# A nanobody against the flagellar chaperone FliS

We begin with a nanobody of 116 residues that has no convincing predicted way of sitting on its target, the flagellar secretion chaperone FliS of Salmonella typhimurium. Every structure and binding outcome we discuss is computed rather than measured.

Here is FliS: MYTASGIKAYAQVSVESAVMSASPHQLIEMLFDGANSALVRARLFLEQGDVVAKGEALSKAINIIDNGLKAGLDQEKGGEIATNLSELYDYMIRRLLQANLRNDAQAIEEVEGLLSNIAEAWKQISPKASFQESR

And here is the starting nanobody: EVQLVESGGGLVQPGRSLTLSCAASGFPVIAFDVGWYRQAPGKQRELVAAIELFGLYYADSVKGRFTISRDNAKNSIYLQMNSLRPEDTALYYCAAKSGSSREKYWGQGTQVTVSS

A model of the two together, with the target as the first chain:
């Protein structure tokens, strides 16, 4: 289900994207890609027994989720959607902190799946389908 | 392992209100697309309201009267139904779906009957 209200979840990012010469939608996609890449690497390091590298990769993923994806949410313009995403990101962060403490590869995979679901839904919210161009 | 259990249906007079509840187990509701469907006698099942990752949906026939909500602490989903009409009479189902899965999980349904 696609709606124009979903774009508003990250409405505040548009100011920052103009400075960085990238679309707001692209900046959020880059955050999803970065976090997911870090999680994949964390899981692989854990399988190899490299606990230090796993911890560093998880810390990077948590930082992107917390300080990028969650911090980028616009609670005023995003409404209930922004609130729901904020709670989901909090759940994901808690799962990753537990995964890091317990070396739990399955918890890492769970968060990878959640992140992919959000990223796919974000991609379906096309900037071209956007804001009220003429019919 | 995944279970959805609806409750709160019943017989109610037109113009009154009713709250449906759906208790979920085996998965965290915050991580799924969740919604309410209904099926009136002789009709196809229709989506009434949904909470999706980037969207809230209401069928046109219920906009302004029904409100879907979620309580993550209780792992539950609700449908507040106000200003009920006889055409709202149906078996109401709670449903949940992972974003990447084609498969939906369904509850057993709870009957809502709006009659004088």
């Amino acid at each position: 289900m696609y709606t124009a209200s979903g774009i508003k979840a990250y409405a505040q990012v548009s100011v920052e994207s103009a400075v960085m010469s990238a679309s707001p939608h692209q900046l959020i996609e880059m955050l999803f890609d970065g976090a997911n890449s870090a999680l994949v690497r964390a899981r692989l390091f854990l399988e190899q027994g490299d606990v230090v590298a796993k911890g560093e990769a998880l810390s990077k993923a948590i930082n992107i989720i917390d300080n990028g994806l969650k911090a980028g949410l616009d609670q005023e313009k995003g409404g209930e959607i922004a609130t729901n995403l904020s709670e989901l990101y909090d759940y994901m962060i808690r799962r990753l902190l537990q995964a890091n403490l317990r070396n739990d590869a399955q918890a890492i995979e769970e968060v990878e799946g959640l992140l992919s679901n959000i990223a796919e839904a974000w991609k379906q919210i096309s900037p071209k389908a956007s804001f009220q161009e003429s019919r | 392992e995944v279970q959805l259990v609806e409750s709160g249906g019943g017989l109610v007079q037109p113009g009154r209100s009713l709250t449906l509840s759906c208790a979920a187990s085996g998965f965290p509701v915050i991580a799924f697309d969740v919604g309410w469907y209904r099926q009136a006698p002789g009709k196809q099942r229709e989506l009434v309201a949904a909470i999706e990752l980037f969207g809230l949906y209401y069928a046109d026939s219920v906009k302004g009267r029904f409100t879907i909500s979620r309580d993550n602490a209780k792992n539950s989903i609700y449908l507040q139904m106000n200003s009920l009409r006889p055409e709202d009479t149906a078996l109401y189902y709670c449903a949940a779906k992972s974003g990447s899965s084609r498969e939906k999980y369904w509850g057993q349904g709870t009957q809502v009957t709006v009659s004088s």

Residues are numbered straight along each chain, without an antibody scheme. Each mutant is built on the best design so far, and substitutions are always in the nanobody, whose binding loops are CDR1, CDR2 and CDR3.

## In and around CDR2

Our first mutant is Leu53→Val, where the leucine has no reliable contacts to describe. The predicted effect on binding is strongly positive, and we carry it forward. The nanobody now settles into place, with Val53 against Ile118 of FliS. A shorter hydrophobic side chain probably lets the loop fit against this helix.

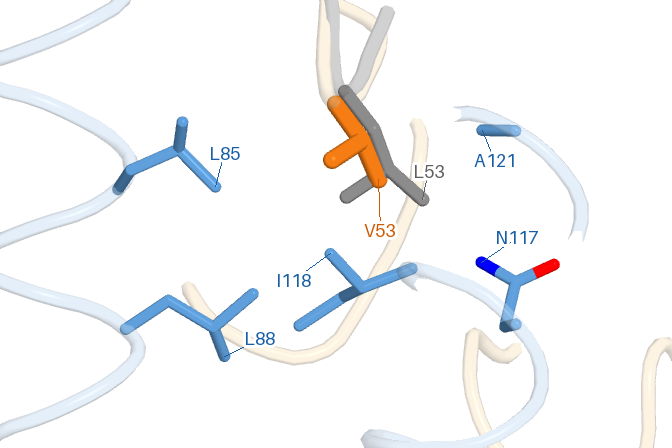
Leu53→Val, with the old side chain gray, the new one orange, and FliS residues including Leu85 and Ile118 blue. Only one of the repeated predictions is pictured each time, with dashes for its possible hydrogen bonds; some don't hold up in repeat predictions, and the text doesn't count them.

Next comes Val53→Ile + Phe54→Met + Tyr57→Trp. Val53 touches FliS Ile118, Phe54 nestles among the target's Gly6, Leu85, Ile118, Ala121, Trp122 and Ile125, and Tyr57 has no regular partner. This sequence is predicted to bind far more loosely. No dependable arrangement remains. Losing the phenyl ring is a plausible cause, but we cannot separate the three substitutions.

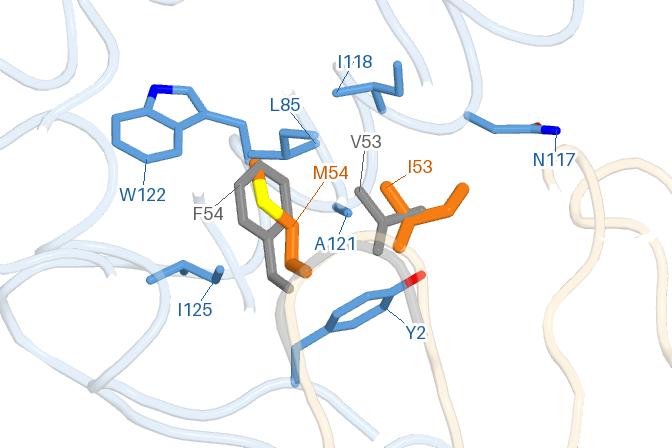
Val53→Ile + Phe54→Met, with FliS Leu85, Ile118 and Trp122.

Now take Tyr57→Lys alone, replacing a tyrosine that makes no consistent contact. Predicted affinity is reduced. The lysine finds no lasting partner either, while the binder's Phe54 picks up FliS Met1, so the contacts do not explain the loss.

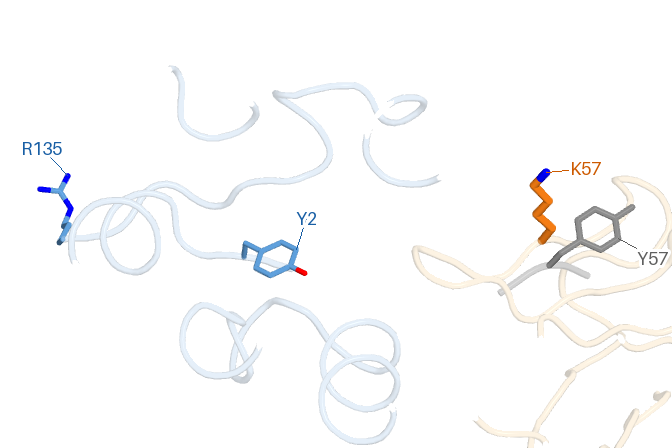
Tyr57→Lys, with FliS Tyr2 and Arg135.

In Ile30→Ser + Leu56→Asp + Tyr58→His, we change a CDR1 isoleucine resting on FliS Glu87, Leu88 and Tyr91, a leucine grazing FliS Glu80, and a tyrosine with no stable contact. Set against the best design so far, its computed affinity comes out far behind. Its placement becomes uncertain. Serine may give up useful hydrophobic packing, and aspartate may repel Glu80, though neither is tested alone.

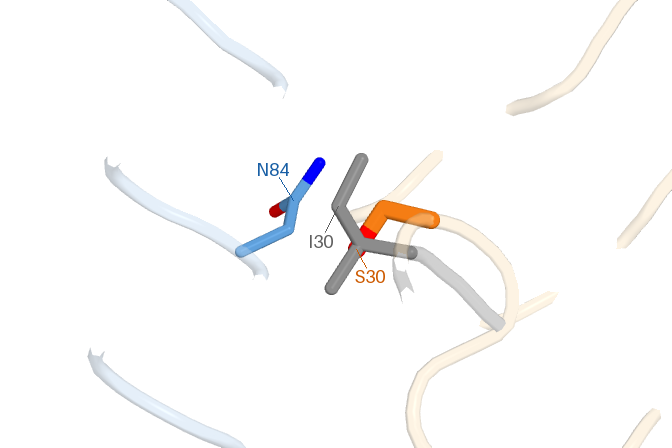
Ile30→Ser near FliS Asn84, with the old binder overlaid on the new pose.

Phe54→Val changes only the ring lying among FliS Leu85, Ile118, Trp122 and their neighbours. Grafting it onto the best design so far greatly loosens the modelled grip. The nanobody has no clear seat, presumably because valine is too small for that hydrophobic pocket.

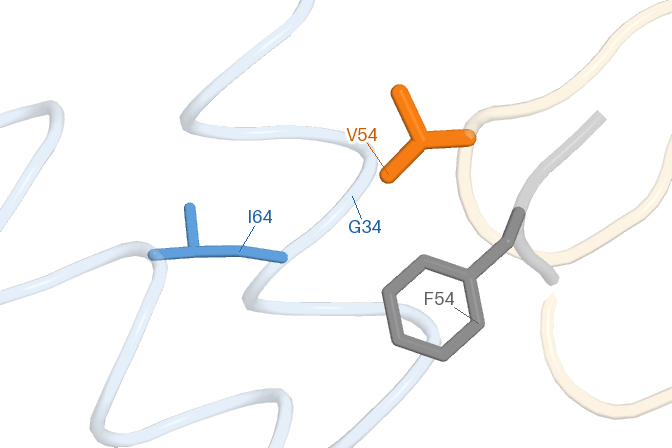
Phe54→Val, with FliS Gly34 and Ile64 and the old binder overlaid on the new pose.

## CDR1 and CDR3 against the helices

Consider Ala31→Pro + Gly99→Met + Ser100→Ala. Ala31 meets FliS Tyr91 and Leu114. In CDR3, Gly99 skims the target's Gly113, Leu114 and Asn117, and Ser100 lies on its Glu110, Gly113 and Leu114. The predicted effect on binding is large and positive, so all three join Val53.

The nanobody shifts, and its Ile30 leaves FliS Glu87. Pro31 keeps the alanine's partners, Met99 reaches FliS Leu88, and Ala100 rests on Leu114. Both CDR3 residues make backbone hydrogen bonds to FliS Asn117. Proline may stiffen CDR1 while a more hydrophobic CDR3 suits the leucines, but the credit belongs to the set.

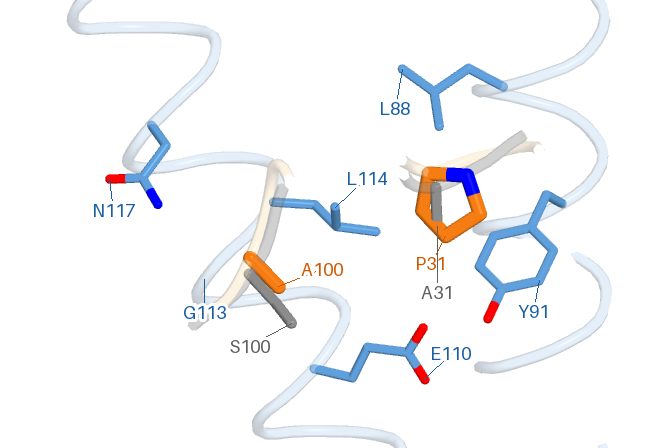
Ala31→Pro + Ser100→Ala, with FliS Tyr91, Leu114 and Asn117.

Met99→Glu replaces the side chain touching FliS Leu88. This sequence is expected to bind much more loosely. Glu99 keeps the backbone bond to FliS Asn117 but leaves Leu88. The binder's Ala100 and Arg102 lose their bonds to Asn117, and new contacts appear at Phe131 and Arg135 in the target's tail. A charge is probably unwelcome among these leucines.

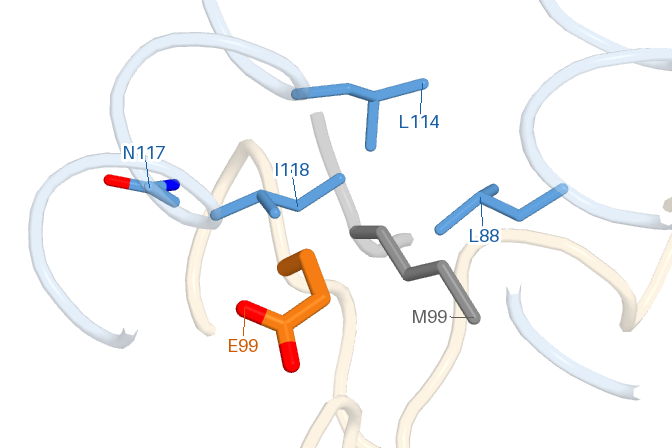
Met99→Glu, with FliS Leu88, Leu114, Asn117 and Ile118.

Val53→Met + Phe54→Tyr + Met99→Ser spans two loops. Val53 now touches FliS Leu85 and Ile118, Phe54 occupies its pocket, and Met99 meets FliS Leu88. Modelled affinity is sharply reduced. No trustworthy pose emerges. Crowding in CDR2 and lost hydrophobic surface in CDR3 could both contribute.

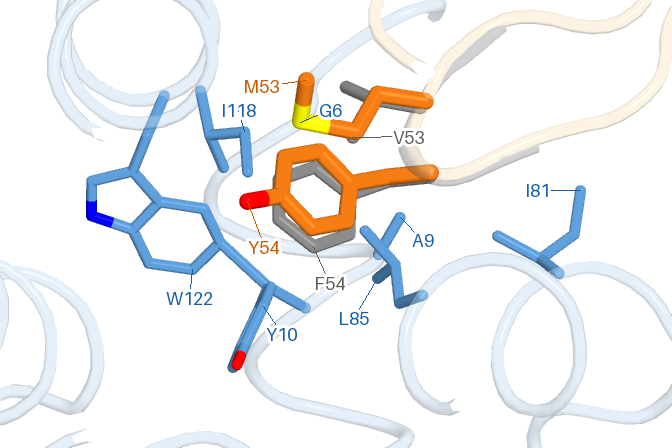
Val53→Met + Phe54→Tyr, with FliS Leu85, Ile118 and Trp122 and the old binder overlaid on the new pose.

With Ala100→Asn, we change the residue that sits on FliS Leu114 and bonds through its backbone to Asn117. Its predicted affinity comes out far behind the best design so far. Asn100 trades both contacts for a hydrogen bond to FliS Glu110, and CDR1 rearranges, taking Pro31 off the target's Tyr91 and Leu114. A larger, polar residue here seems to disturb both loops.

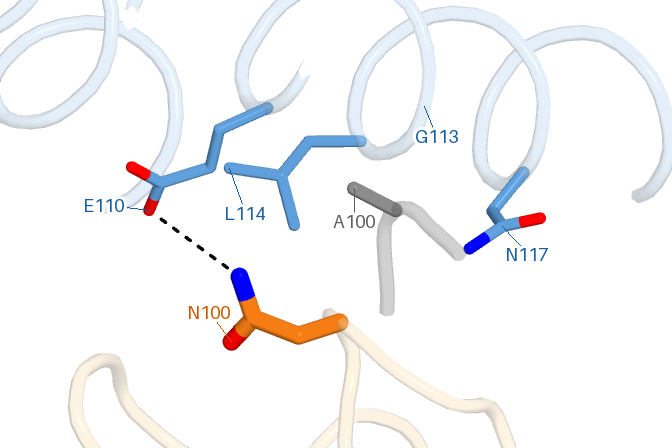
Ala100→Asn, with FliS Glu110, Leu114 and Asn117.

Ile30→Val removes one carbon from a side chain touching FliS Leu88 and Tyr91. Grafting it on slightly improves the predicted grip, and we keep it. Val30 lies against the target's Glu87 and Tyr91, perhaps fitting a little more easily while staying hydrophobic.

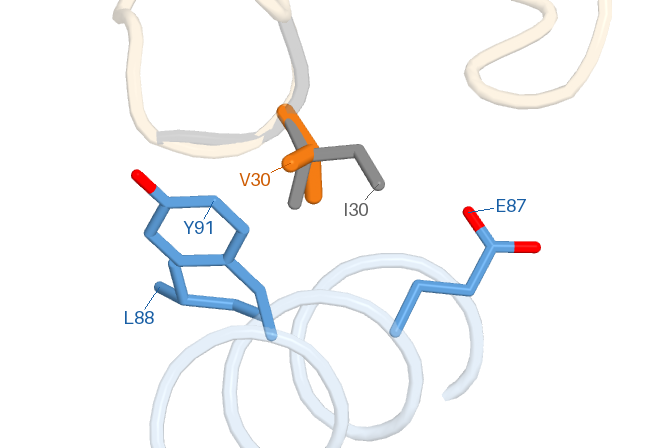
Ile30→Val, with FliS Glu87, Leu88 and Tyr91 and the old binder overlaid on the new pose.

We return to the methionine contacting FliS Leu88 and Asn117 with Met99→Trp. The computed effect on binding is strongly negative. The nanobody can no longer be placed reliably, which suggests that the rigid indole is too bulky here.

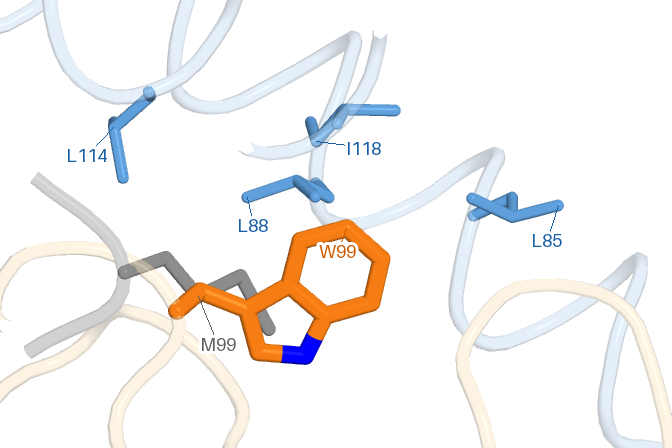
Met99→Trp, with FliS Leu85, Leu88, Leu114 and Ile118.

Met99→Leu starts from those same contacts. This sequence is predicted to bind about as tightly, and methionine stays. Leu99 holds the backbone bond to FliS Asn117 without reaching Leu88. That contact therefore looks dispensable, and moderate size with hydrophobic character may matter more.

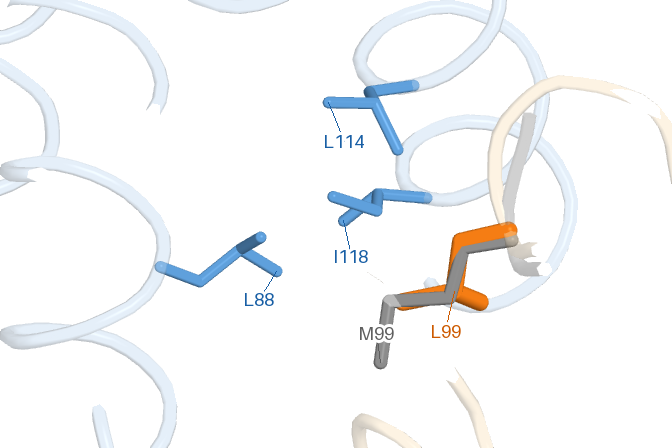
Met99→Leu, with FliS Leu88, Leu114 and Ile118.

## The hydrophobic pocket and the surrounding surface

In Ile51→Ser + Val53→Leu + Phe54→Leu, the isoleucine brushes FliS Asn84 and the valine touches Leu85 and Ile118. The phenylalanine fills its pocket and now shares a backbone hydrogen bond with FliS Gly6. Expected affinity is greatly reduced.

Both new leucines touch FliS Tyr2, but Leu54 lacks the contacts with Gly6, Ile118 and Ile125. Ser51 still only brushes Asn84, and the binder's Arg102 loses its salt bridge to FliS Glu120. The leucines may have the wrong shapes, although the three effects are entangled.

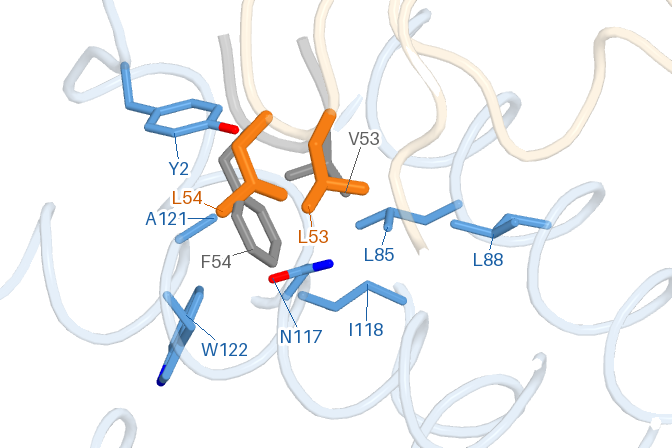
Val53→Leu + Phe54→Leu, with FliS Tyr2, Leu85, Ile118 and Trp122.

Tyr58→Met changes a residue with no persistent target partner. Its modelled affinity comes out about even with the best design so far, so tyrosine stays. Met58 only grazes FliS Met1, as we might expect of a peripheral position.

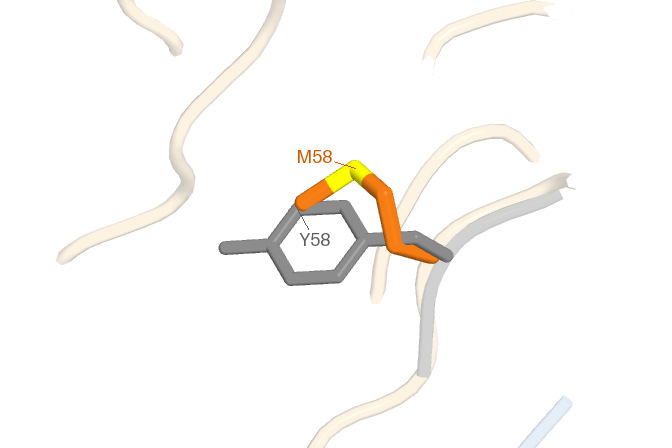
Tyr58→Met, with no FliS residue close enough to draw.

Now we take Phe54→Leu by itself, at the residue spanning FliS Gly6 and the pocket. Grafting it on loosens the predicted grip. Leu54 retains the target's Leu85, Ala121 and Trp122 but loses Gly6, Ile118 and Ile125. The nanobody shifts, gaining FliS Phe131 while its Ala100 and Arg102 lose their bonds to Asn117. Leucine apparently replaces the ring only in part.

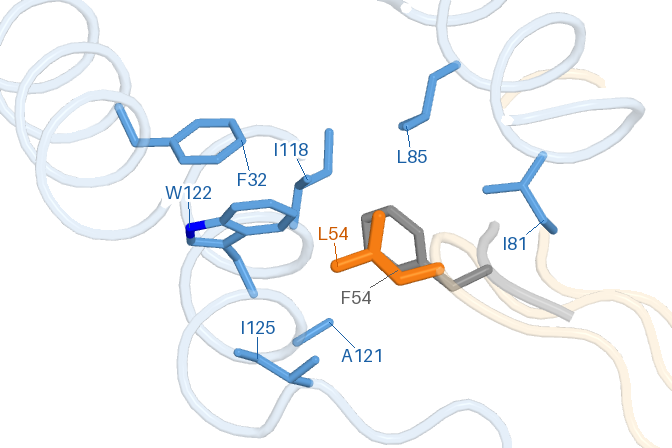
Phe54→Leu, with FliS Leu85, Ile118, Ala121, Trp122 and Ile125.

Arg102→Lys changes the CDR3 residue that hydrogen-bonds to FliS Asn117 and pairs with Glu120. The predicted effect on binding is essentially neutral, and arginine stays. Lysine simply leans on Asn117, while CDR2 gains contacts with FliS Phe32 and Ile81. Either the salt bridge is worth little or the new packing compensates.

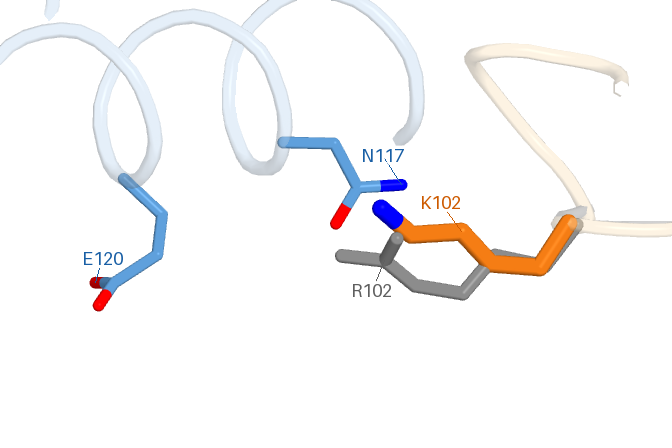
Arg102→Lys, with FliS Asn117 and Glu120.

Pro31→Trp + Glu52→Val + Ala100→Ile involves all three loops. Pro31 rests on FliS Tyr91 and Leu114, Glu52 skims its Tyr2 and Ile81, and Ala100 meets its Leu114 and Asn117. The sequence is predicted to bind far more loosely. It finds no well-defined position, possibly because two larger side chains crowd Leu114, though no single substitution can be blamed.

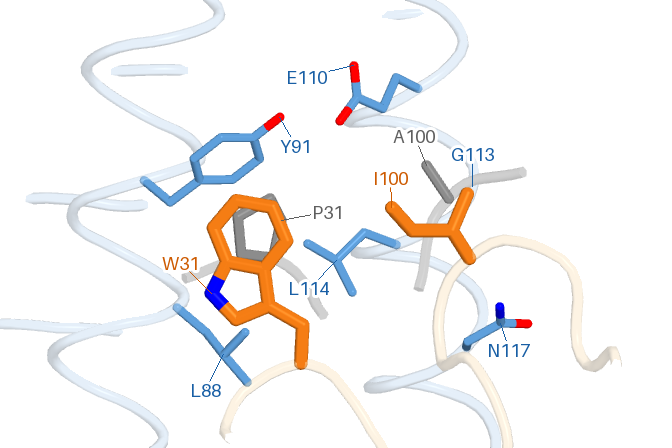
Pro31→Trp + Ala100→Ile, with FliS Tyr91, Leu114 and Asn117.

Phe54→Ile again replaces the pocket residue bonded to FliS Gly6. Its computed affinity comes out far behind the best design so far. Ile54 touches the target's Tyr2, Ile81, Leu85, Ala121 and Ile125 but misses Gly6, Ile118 and Trp122, and CDR3 loses its backbone bonds to Asn117. Like valine, isoleucine branches next to the backbone, which may make it a poorer stand-in for the ring than leucine.

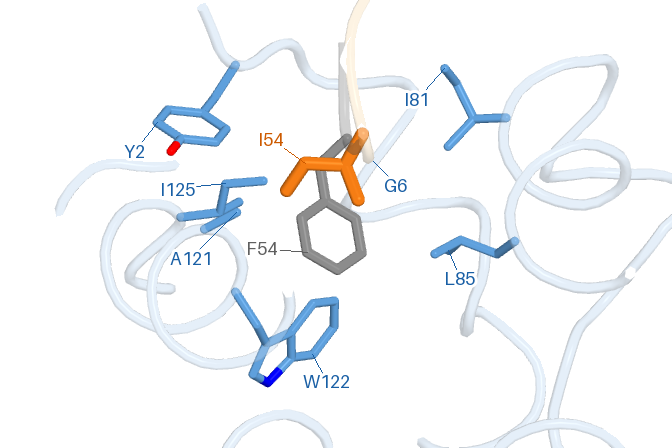
Phe54→Ile, with FliS Gly6, Ile81, Leu85 and Trp122.

In Ile51→Gln + Val53→Ile + Ala100→Lys, Ile51 starts just within reach of FliS Asn84, Val53 on its Leu85 and Ile118, and Ala100 on its Leu114 and Asn117. Predicted affinity is greatly reduced.

Gln51 hydrogen-bonds to FliS Glu80 and Asn84, and Ile53 adds Leu88. But Lys100 moves from the target's Leu114 to Gly113, and the binder's Arg102 loses its polar contacts. The cost may come from lysine at 100, where asparagine also fares badly, or from extra bulk at 53.

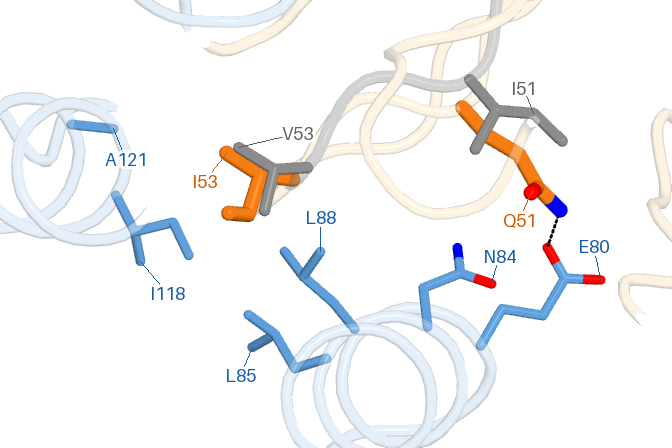
Ile51→Gln + Val53→Ile, with FliS Glu80, Asn84, Leu85 and Ile118.

## The whole interface

The best design overall carries Ile30→Val + Ala31→Pro + Leu53→Val + Gly99→Met + Ser100→Ala. It has a confidently modelled interface and is predicted to bind far better than the start.

Its sequence is: EVQLVESGGGLVQPGRSLTLSCAASGFPVVPFDVGWYRQAPGKQRELVAAIEVFGLYYADSVKGRFTISRDNAKNSIYLQMNSLRPEDTALYYCAAKSMASREKYWGQGTQVTVSS

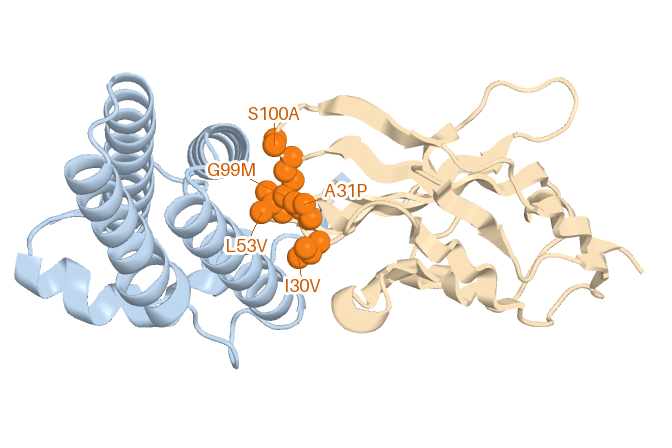
The final complex, with FliS pale blue, the nanobody pale orange and the substituted side chains as orange spheres.

So what does FliS want from a binder? The predictions favor hydrophobic side chains closely matched to its helices. In CDR2, that means phenylalanine at 54, filling the pocket formed by the target's Leu85, Ile118, Ala121, Trp122 and Ile125, with a compact valine at 53. In CDR1, they favor Val30, narrowly over isoleucine, and Pro31 against FliS Tyr91, although proline's benefit is seen only in combination.

In CDR3, they favor methionine or leucine at 99 and a small alanine at 100, with the backbone bonding to FliS Asn117. Binder positions 58 and 102 allow some latitude, while tyrosine is preferred to lysine at 57.

The predictions advise against branched aliphatic residues at 54, leucine at 53, a negative charge or a bulky ring at 99, and larger polar residues at 100. In these models, a new hydrogen bond at the edge does not make up for disturbing the central fit.